What a lipoyl domain-containing protein asks of a nanobody

The target is a lipoyl domain-containing protein from Streptomyces.

Target sequence: MTDVAVEVLLPKIGLTMQEGTIDEWLVPTGGAVAEGDALLRLATDKVDVDVEAEAAGRLHPVVPTGTTLPAGALIGWLLAEGEQPPDPAGTPMPAGSGS
Starting nanobody, numbered like the target sequentially along its chain: QVQLQESGGGLVQAGGSLRLSCAASGSSISIYNVGWYRQAPGKQRELVAHSNSKGVTYYADSVKGRFTISRDNAKNTVYLQMNSLKPEDTAVYYCNAFIVPESRGSDNYWGQGTQVTVSS

In silico complex, binder last:
């Protein structure tokens, strides 16, 4: 049984990171990935990192390359073919969002 | 390669409605992921609504149930229907269109923005 509708969140890299910039999406909109595949390159003040898929699915980025967002922000979805994201009323708050 | 022009902004009373349009030229909008963003003075630009080329939609919590994004590919236009407007919705609204291709790089285009002002 495969989980569907998995959030792709901007990860918190290290203790002091508050935001990151989408340097490059590595998978096209709707592209299939397996767990562990690189989805995007994230640029931060400290380091550039690849963000990897937490599950198999099709990637749907919601923000363009060059967007700067806080850690924990929603940046995309991993969805089954034809699936819509769930009603976000139950969506978890982004972890590690600084203020 | 694509040019975007927003329209439909203006002054409206709280509780009112507006429909924003994002007309595209130069290329078909149907292949683009499209988002509406807003930026109030002194604040960061935030994503409000998203409609991708594969039929996926997303809304920020602050506008869910009140705003609806839609596409009319025949008119090469994306709309944002804004209902039950609040003073907090006051901002410049921008249309964004982007593609994530299989090779590195992406097309990313922004409109010039349209002002929405909601008075109490």
């Amino acid at each position: 049984m495969t989980d569907v509708a998995v959030e792709v969140l901007l990860p918190k890299i290290g203790l002091t990171m508050q935001e990151g910039t989408i340097d490059e999406w590595l998978v096209p909109t709707g592209g299939a990935v397996a767990e562990g595949d690189a989805l995007l390159r994230l640029a931060t003040d400290k380091v550039d990192v690849d963000v990897e898929a937490e599950a198999a699915g099709r990637l749907h980025p919601v923000v363009p390359t060059g967007t700067t967002l806080p850690a924990g922000a929603l940046i995309g979805w991993l969805l089954a073919e034809g699936e819509q994201p769930p009603d976000p009323a139950g969506t978890p708050m982004p972890a590690g969002s600084g203020s | 390669q694509v040019q975007l022009q927003e329209s439909g902004g203006g002054l409206v009373q709280a509780g009112g409605s507006l429909r924003l349009s994002c007309a595209a030229s130069g290329s078909s909008i149907s292949i683009y992921n499209v988002g509406w963003y807003r930026q109030a003075p002194g604040k960061q630009r935030e994503l409000v609504a998203h409609s991708n080329s594969k039929g996926v939609t997303y809304y920020a919590d602050s506008v869910k149930g009140r705003f609806t994004i839609s596409r009319d590919n025949a008119k090469n236009t994306v709309y944002l229907q804004m209902n039950s407007l609040k003073p907090e919705d006051t901002a410049v609204y921008y249309c964004n269109a982007f593609i994530v291709p299989e090779s590195r790089g992406s097309d990313n285009y922004w409109g010039q923005g349209t002002q929405v002002t909601v008075s109490s």

All structures and binding effects described here are computed, not measured.

The starting design is the first reference, the best design so far. In its CDR3 loop, F98 packs on the target's P61, V62, V63 and P64, a nonpolar stretch. What does the edit F98I do, keeping the side chain greasy but removing the ring?

Result: Predicted binding is much weaker, and the reference stays. The mutant has no reliable modelled pose, so its new contacts can't be read. Isoleucine is smaller and has no aromatic ring, which probably leaves this stretch less well covered.

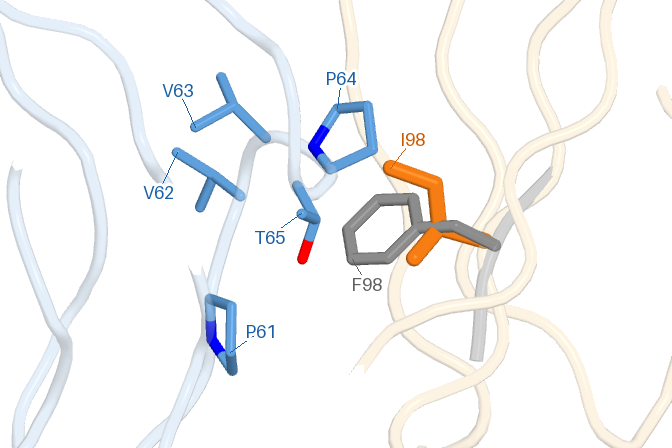
Close-up of F98I, with the old side chain gray, the new one orange and the target's P61, V62, V63, P64 and T65 blue. Each close-up shows one of several predicted models, with close polar atoms joined by dashes; the text goes by what most predictions agree on, which may be fewer bonds.

Two CDR2 residues change next, in the edit N52Y/Y58G. In the reference, N52 hydrogen-bonds to the target's H60, while Y58 packs on the target's L74. Can a new tyrosine at 52 make up for losing the one at 58?

Result: The double mutant is expected to reduce affinity, so it is not kept. Its pose is too uncertain to show what replaces the old contacts. Glycine has no side chain to cover L74, a likely part of the cost, but the two edits can't be separated here.

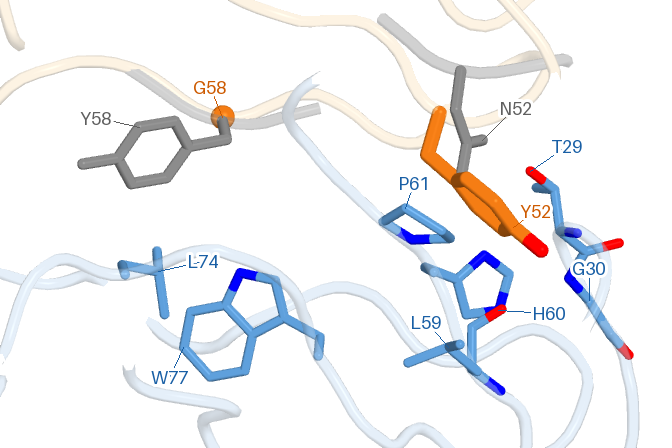
Close-up of N52Y/Y58G, with the target's T29, G30, L59, H60, P61, L74 and W77.

Back at F98, still packed on the target's P61, V62, V63 and P64, the edit is F98W. Does a larger aromatic ring serve better?

Result: No, according to the model: predicted binding drops sharply and the reference is unchanged. No dependable pose emerges. Tryptophan keeps the aromatic character but is bulkier, so the space here may be too tight for it.

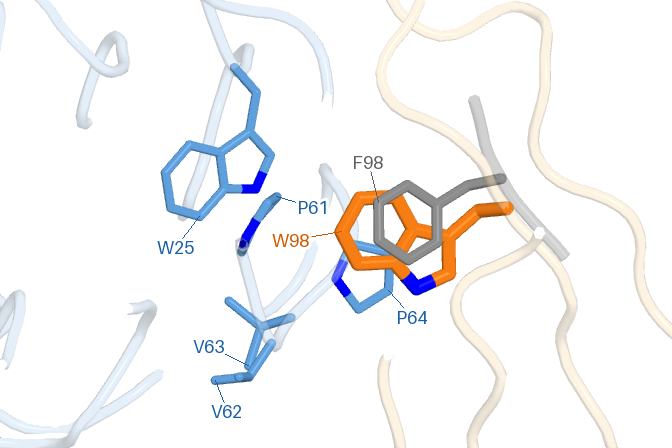
Close-up of F98W, with the target's W25, P61, V62, V63 and P64.

The edit V56Y/I99V touches two loops. In CDR2, V56 packs on the target's H60 and P85; in CDR3, I99 has no steady contact with the target. What comes of a large aromatic side chain at 56 and a slightly smaller one at 99?

Result: Predicted binding is much stronger, and this mutant becomes the reference. The pose shifts. Y56 now packs on the target's W77, L79, E83, Q84 and P85, and hydrogen-bonds to E83 and to the backbone of Q84. V99 only grazes T29. Elsewhere, H50 adds packing on W77, and the backbone of V100 hydrogen-bonds to T29. Tyrosine's ring and hydroxyl probably suit this mix of nonpolar and polar residues, though the pair was not tested apart.

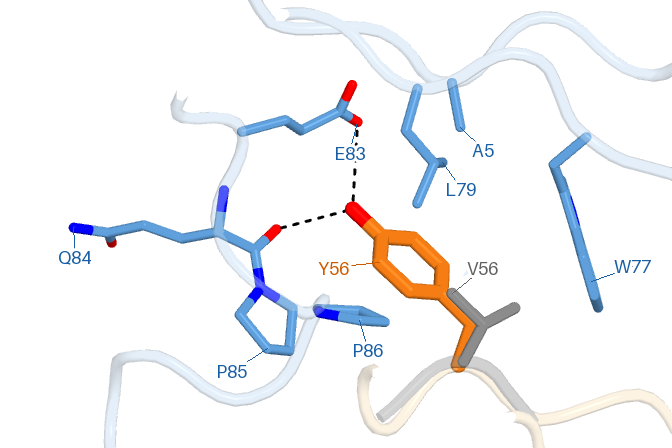
Close-up of V56Y, with the target's A5, W77, L79, E83, Q84, P85 and P86.

In the new reference, N108 in CDR3 packs on the target's P64. The edit N108D keeps nearly the same size but adds a negative charge. Is that charge tolerated?

Result: The mutant is expected to reduce affinity greatly, and the reference stays. Yet D108 still packs on P64, R104 gains packing on the target's E24, and S106 gains a hydrogen bond to the backbone of T65. The contacts therefore don't explain the loss; the added charge is a possible cause.

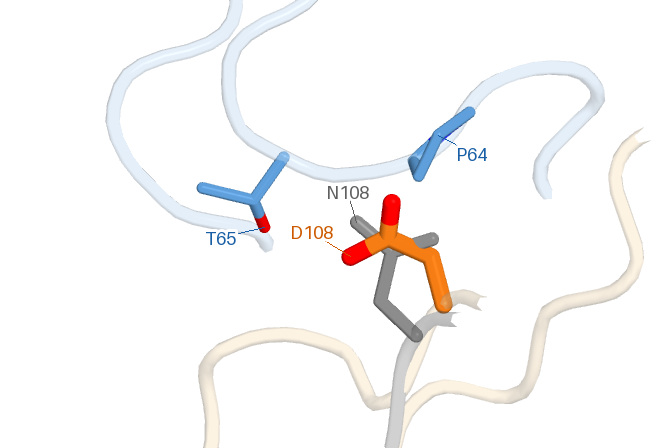
Close-up of N108D, with the target's P64 and T65.

Y58, in CDR2, now packs on both L74 and W77 of the target. How much rests on that side chain, if the edit is Y58G alone?

Result: A great deal, it seems. Predicted binding is much weaker, the pose can't be trusted, and the edit is dropped. Glycine offers no side chain to pack against L74 and W77, which is the likely reason.

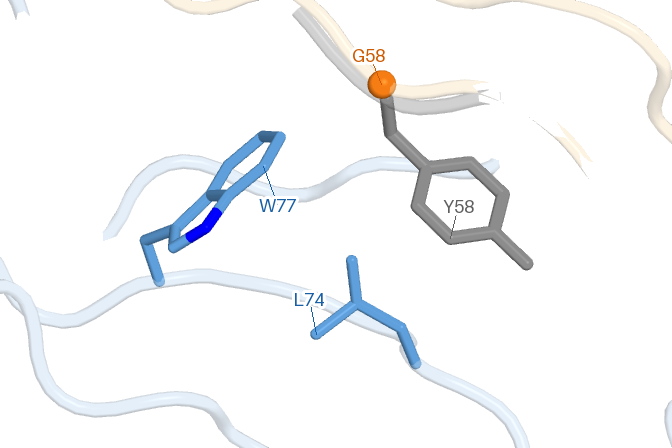
Close-up of Y58G, with the target's L74 and W77.

The edit G55K/Y56S changes neighbors in CDR2. G55 merely brushes the target's P86, whereas Y56 packs on W77, L79, E83, Q84 and P85 and hydrogen-bonds to E83 and the backbone of Q84. Could a long, positively charged lysine beside a small serine do the same work?

Result: Affinity is predicted to fall steeply, leaving the reference in place. The pose shifts, and neither K55 nor S56 holds a steady contact with the target. Serine is probably too small to replace tyrosine's packing; what lysine contributes is unresolved.

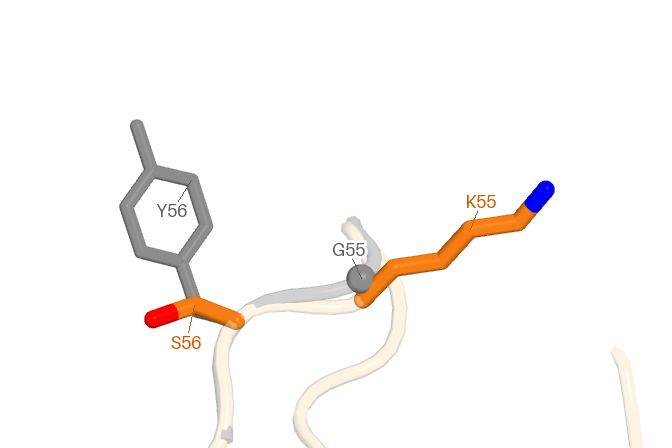
Close-up of G55K/Y56S, with no target residue near enough to be drawn.

Now Y58G returns with a partner, as Y58G/Y59F. The reference's Y58 packs on the target's L74 and W77, and Y59 has only a glancing contact with M93. Does the change at 59 alter the picture?

Result: This mutant too has much weaker predicted binding, and it is not carried forward. Without a trustworthy pose, the new contacts stay unknown. The missing side chain at 58 is a sufficient likely reason, since Y58G alone is also predicted to be costly.

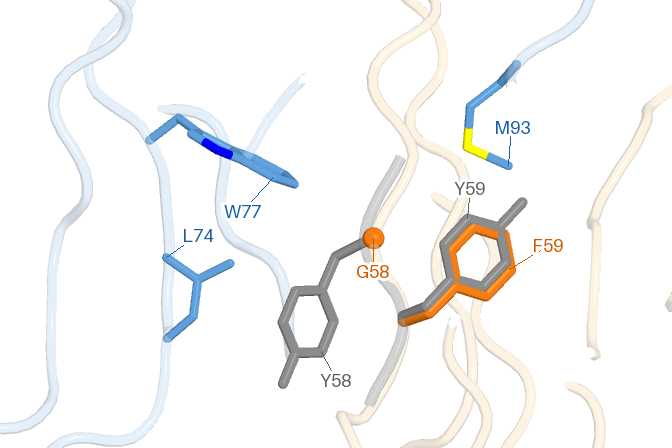
Close-up of Y58G/Y59F, with the target's L74, W77 and M93.

What if Y59F stands alone? The edit removes only the hydroxyl from a CDR2 residue that lightly touches the target's M93.

Result: Predicted affinity is about the same, and the reference is kept. F59 has no steady contact with the target. Since Y59 had so little contact to lose, its hydroxyl probably matters little to binding.

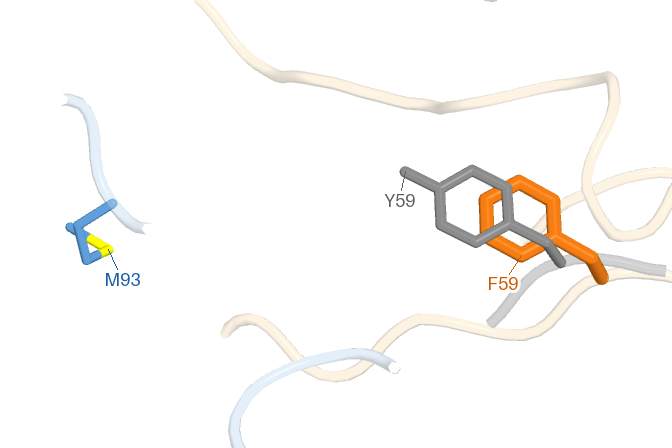
Close-up of Y59F, with the target's M93.

The edit N33W/Y56H pairs CDR1 with CDR2. N33 makes slight contact with the target's T29 and P61; Y56 has its broad packing from W77 to P85 and its hydrogen bonds to E83 and the backbone of Q84. Can histidine, also aromatic, stand in for tyrosine while tryptophan adds bulk at 33?

Result: The model expects a large loss of affinity, and the reference holds. It offers no firm pose for either new residue. Histidine's smaller ring may cover less of the target, but tryptophan could equally be at fault.

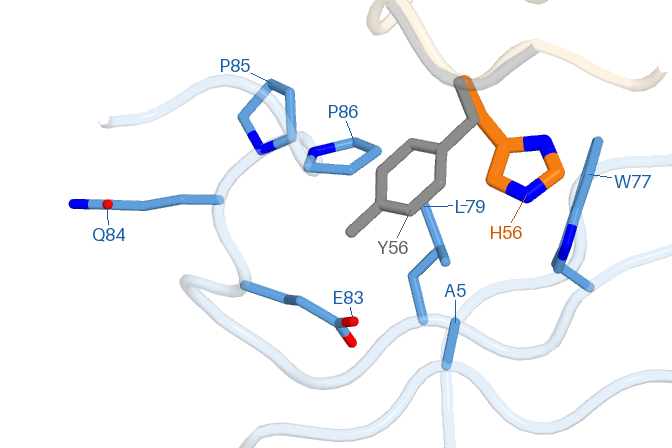
Close-up of Y56H, with the target's A5, W77, L79, E83, Q84, P85 and P86.

Next comes Y56N/P101N. Y56 packs and hydrogen-bonds as before, and P101 in CDR3 only skims the target's P28. Is a polar side chain enough at 56?

Result: Predicted binding is far weaker, so neither edit is kept. The pose is unclear. Asparagine is polar but small and has no ring, so it probably can't match tyrosine's packing; the share due to P101N is unknown.

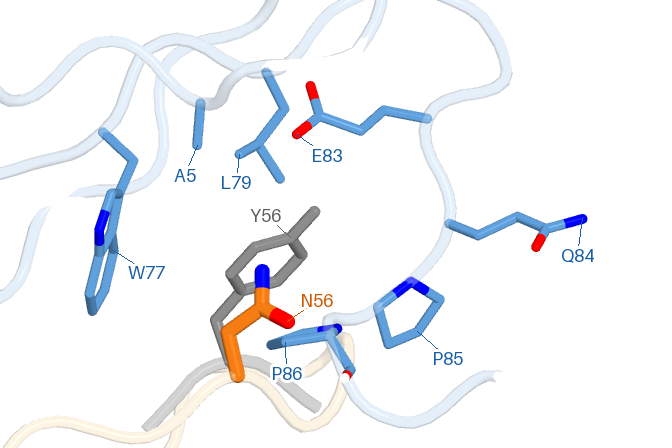
Close-up of Y56N, with the target's A5, W77, L79, E83, Q84, P85 and P86.

Y56G changes that CDR2 position by itself, removing the side chain that packs on the target's W77, L79, E83, Q84 and P85. What is Y56 worth on its own?

Result: The mutant is expected to reduce affinity severely, and the reference remains. No credible pose is found. As this is the only edit, the predicted loss belongs to position 56, most likely because glycine has nothing to pack with.

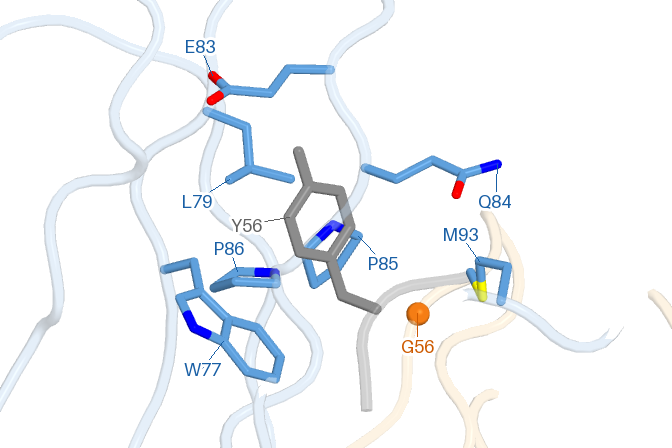
Close-up of Y56G, with the target's W77, L79, E83, Q84, P85, P86 and M93.

At N108, which packs on the target's P64, the edit is now N108P. Would a nonpolar, uncharged residue fit beside that proline?

Result: Much weaker binding is predicted, and the edit is not adopted. The modelled pose is unreliable. Proline stiffens the backbone and lacks asparagine's polar group; either could plausibly matter.

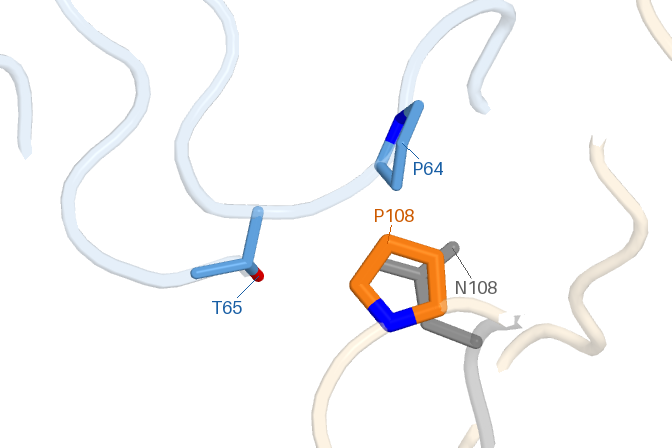
Close-up of N108P, with the target's P64 and T65.

T57, between Y56 and Y58 in CDR2, has only faint contact with the target's W77 and M93. Does T57P matter where so little is touched?

Result: It does in the model, with a large predicted loss of affinity, and the reference stands. P57 has no steady contact, and H50 loses its packing on W77, although V99 gains packing on T29. Proline's rigidity may disturb the loop that carries its neighbors.

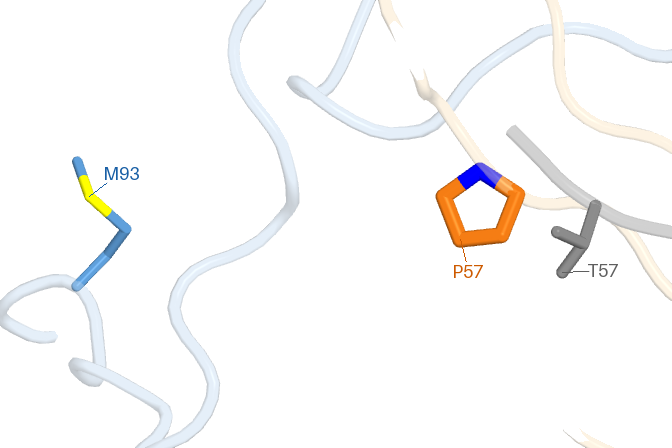
Close-up of T57P, with the target's M93.

F98 still packs on the target's P61, V62, V63 and P64. The edit F98M brings in a long, flexible, nonpolar side chain. Can it take the ring's place?

Result: Predicted binding is again much weaker, and the reference is retained. There is no settled pose to read. Methionine is greasy but has no ring, so being nonpolar is probably not enough here.

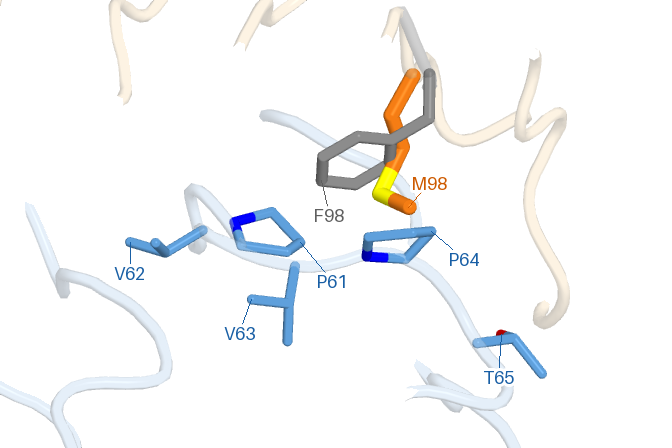
Close-up of F98M, with the target's P61, V62, V63, P64 and T65.

The edit H50D/Y56N alters two CDR2 contacts. H50 hydrogen-bonds to the backbone of the target's V62 and packs on V62 and W77, while Y56 keeps its wide contact from W77 to P85. What happens when one becomes acidic and the other small and polar?

Result: Affinity is predicted to drop sharply, and the reference stays. The new contacts can't be read from so doubtful a pose. Both new side chains are smaller and lack a ring, which likely costs packing, but the effect of H50D alone is unknown.

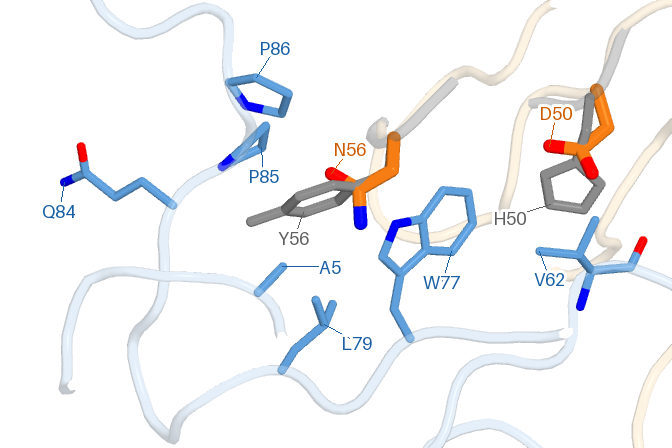
Close-up of H50D/Y56N, with the target's A5, V62, W77, L79, Q84, P85 and P86.

R104, in CDR3, has no steady contact with the target in the reference. What does R104G change by removing a long, positively charged side chain?

Result: Predicted binding is stronger, and the mutant becomes the reference. G104 has no steady contact either, so the contacts don't explain the gain. Perhaps the arginine was simply not helping where it sat.

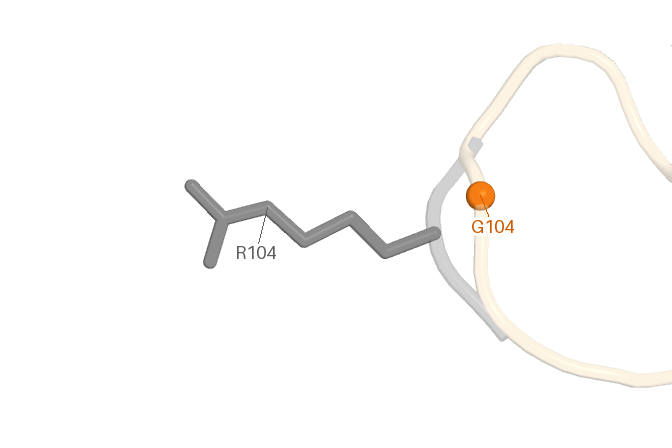
Close-up of R104G, with no target residue near enough to be drawn.

The best design overall carries V56Y, I99V and R104G, and its predicted binding is much stronger than the starting design's. Confidence in its modelled interface is only moderate.

Final design: QVQLQESGGGLVQAGGSLRLSCAASGSSISIYNVGWYRQAPGKQRELVAHSNSKGYTYYADSVKGRFTISRDNAKNTVYLQMNSLKPEDTAVYYCNAFVVPESGGSDNYWGQGTQVTVSS

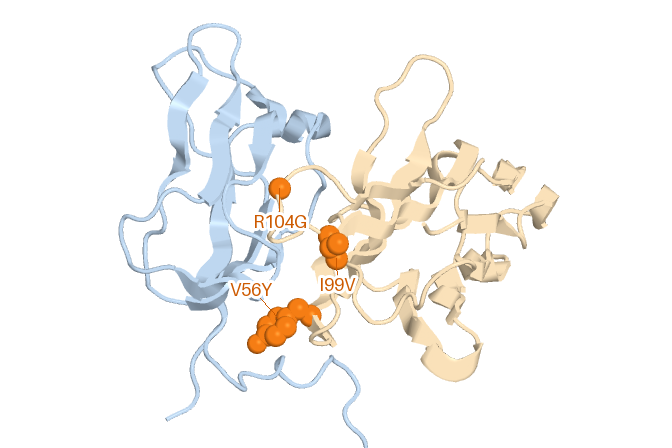
The whole final complex, with the target pale blue, the binder pale orange and the side chains that differ from the start as orange spheres.

For this target, the predictions favor a nanobody with aromatic side chains at three positions. F98 covers the target's P61, V62, V63 and P64, and isoleucine, tryptophan and methionine are each predicted to be much worse there, so both ring and size seem to count. Y56 covers W77, L79 and P85 and hydrogen-bonds to the backbone of Q84; glycine alone is costly, and serine, histidine and asparagine fare badly in combinations. Y58 packs on L74 and W77, and should not be cut back to glycine.

Around these, the predictions favor keeping N108, where both a negative charge and a proline are costly, and avoiding proline at 57. H50 makes useful-looking contacts with V62 and W77, but was never tested alone. Y59 can lose its hydroxyl at little predicted cost, and glycine is preferred to arginine at 104, for reasons the contacts leave open. The separate effects of the edits at 33, 52, 55, 99 and 101 remain unknown.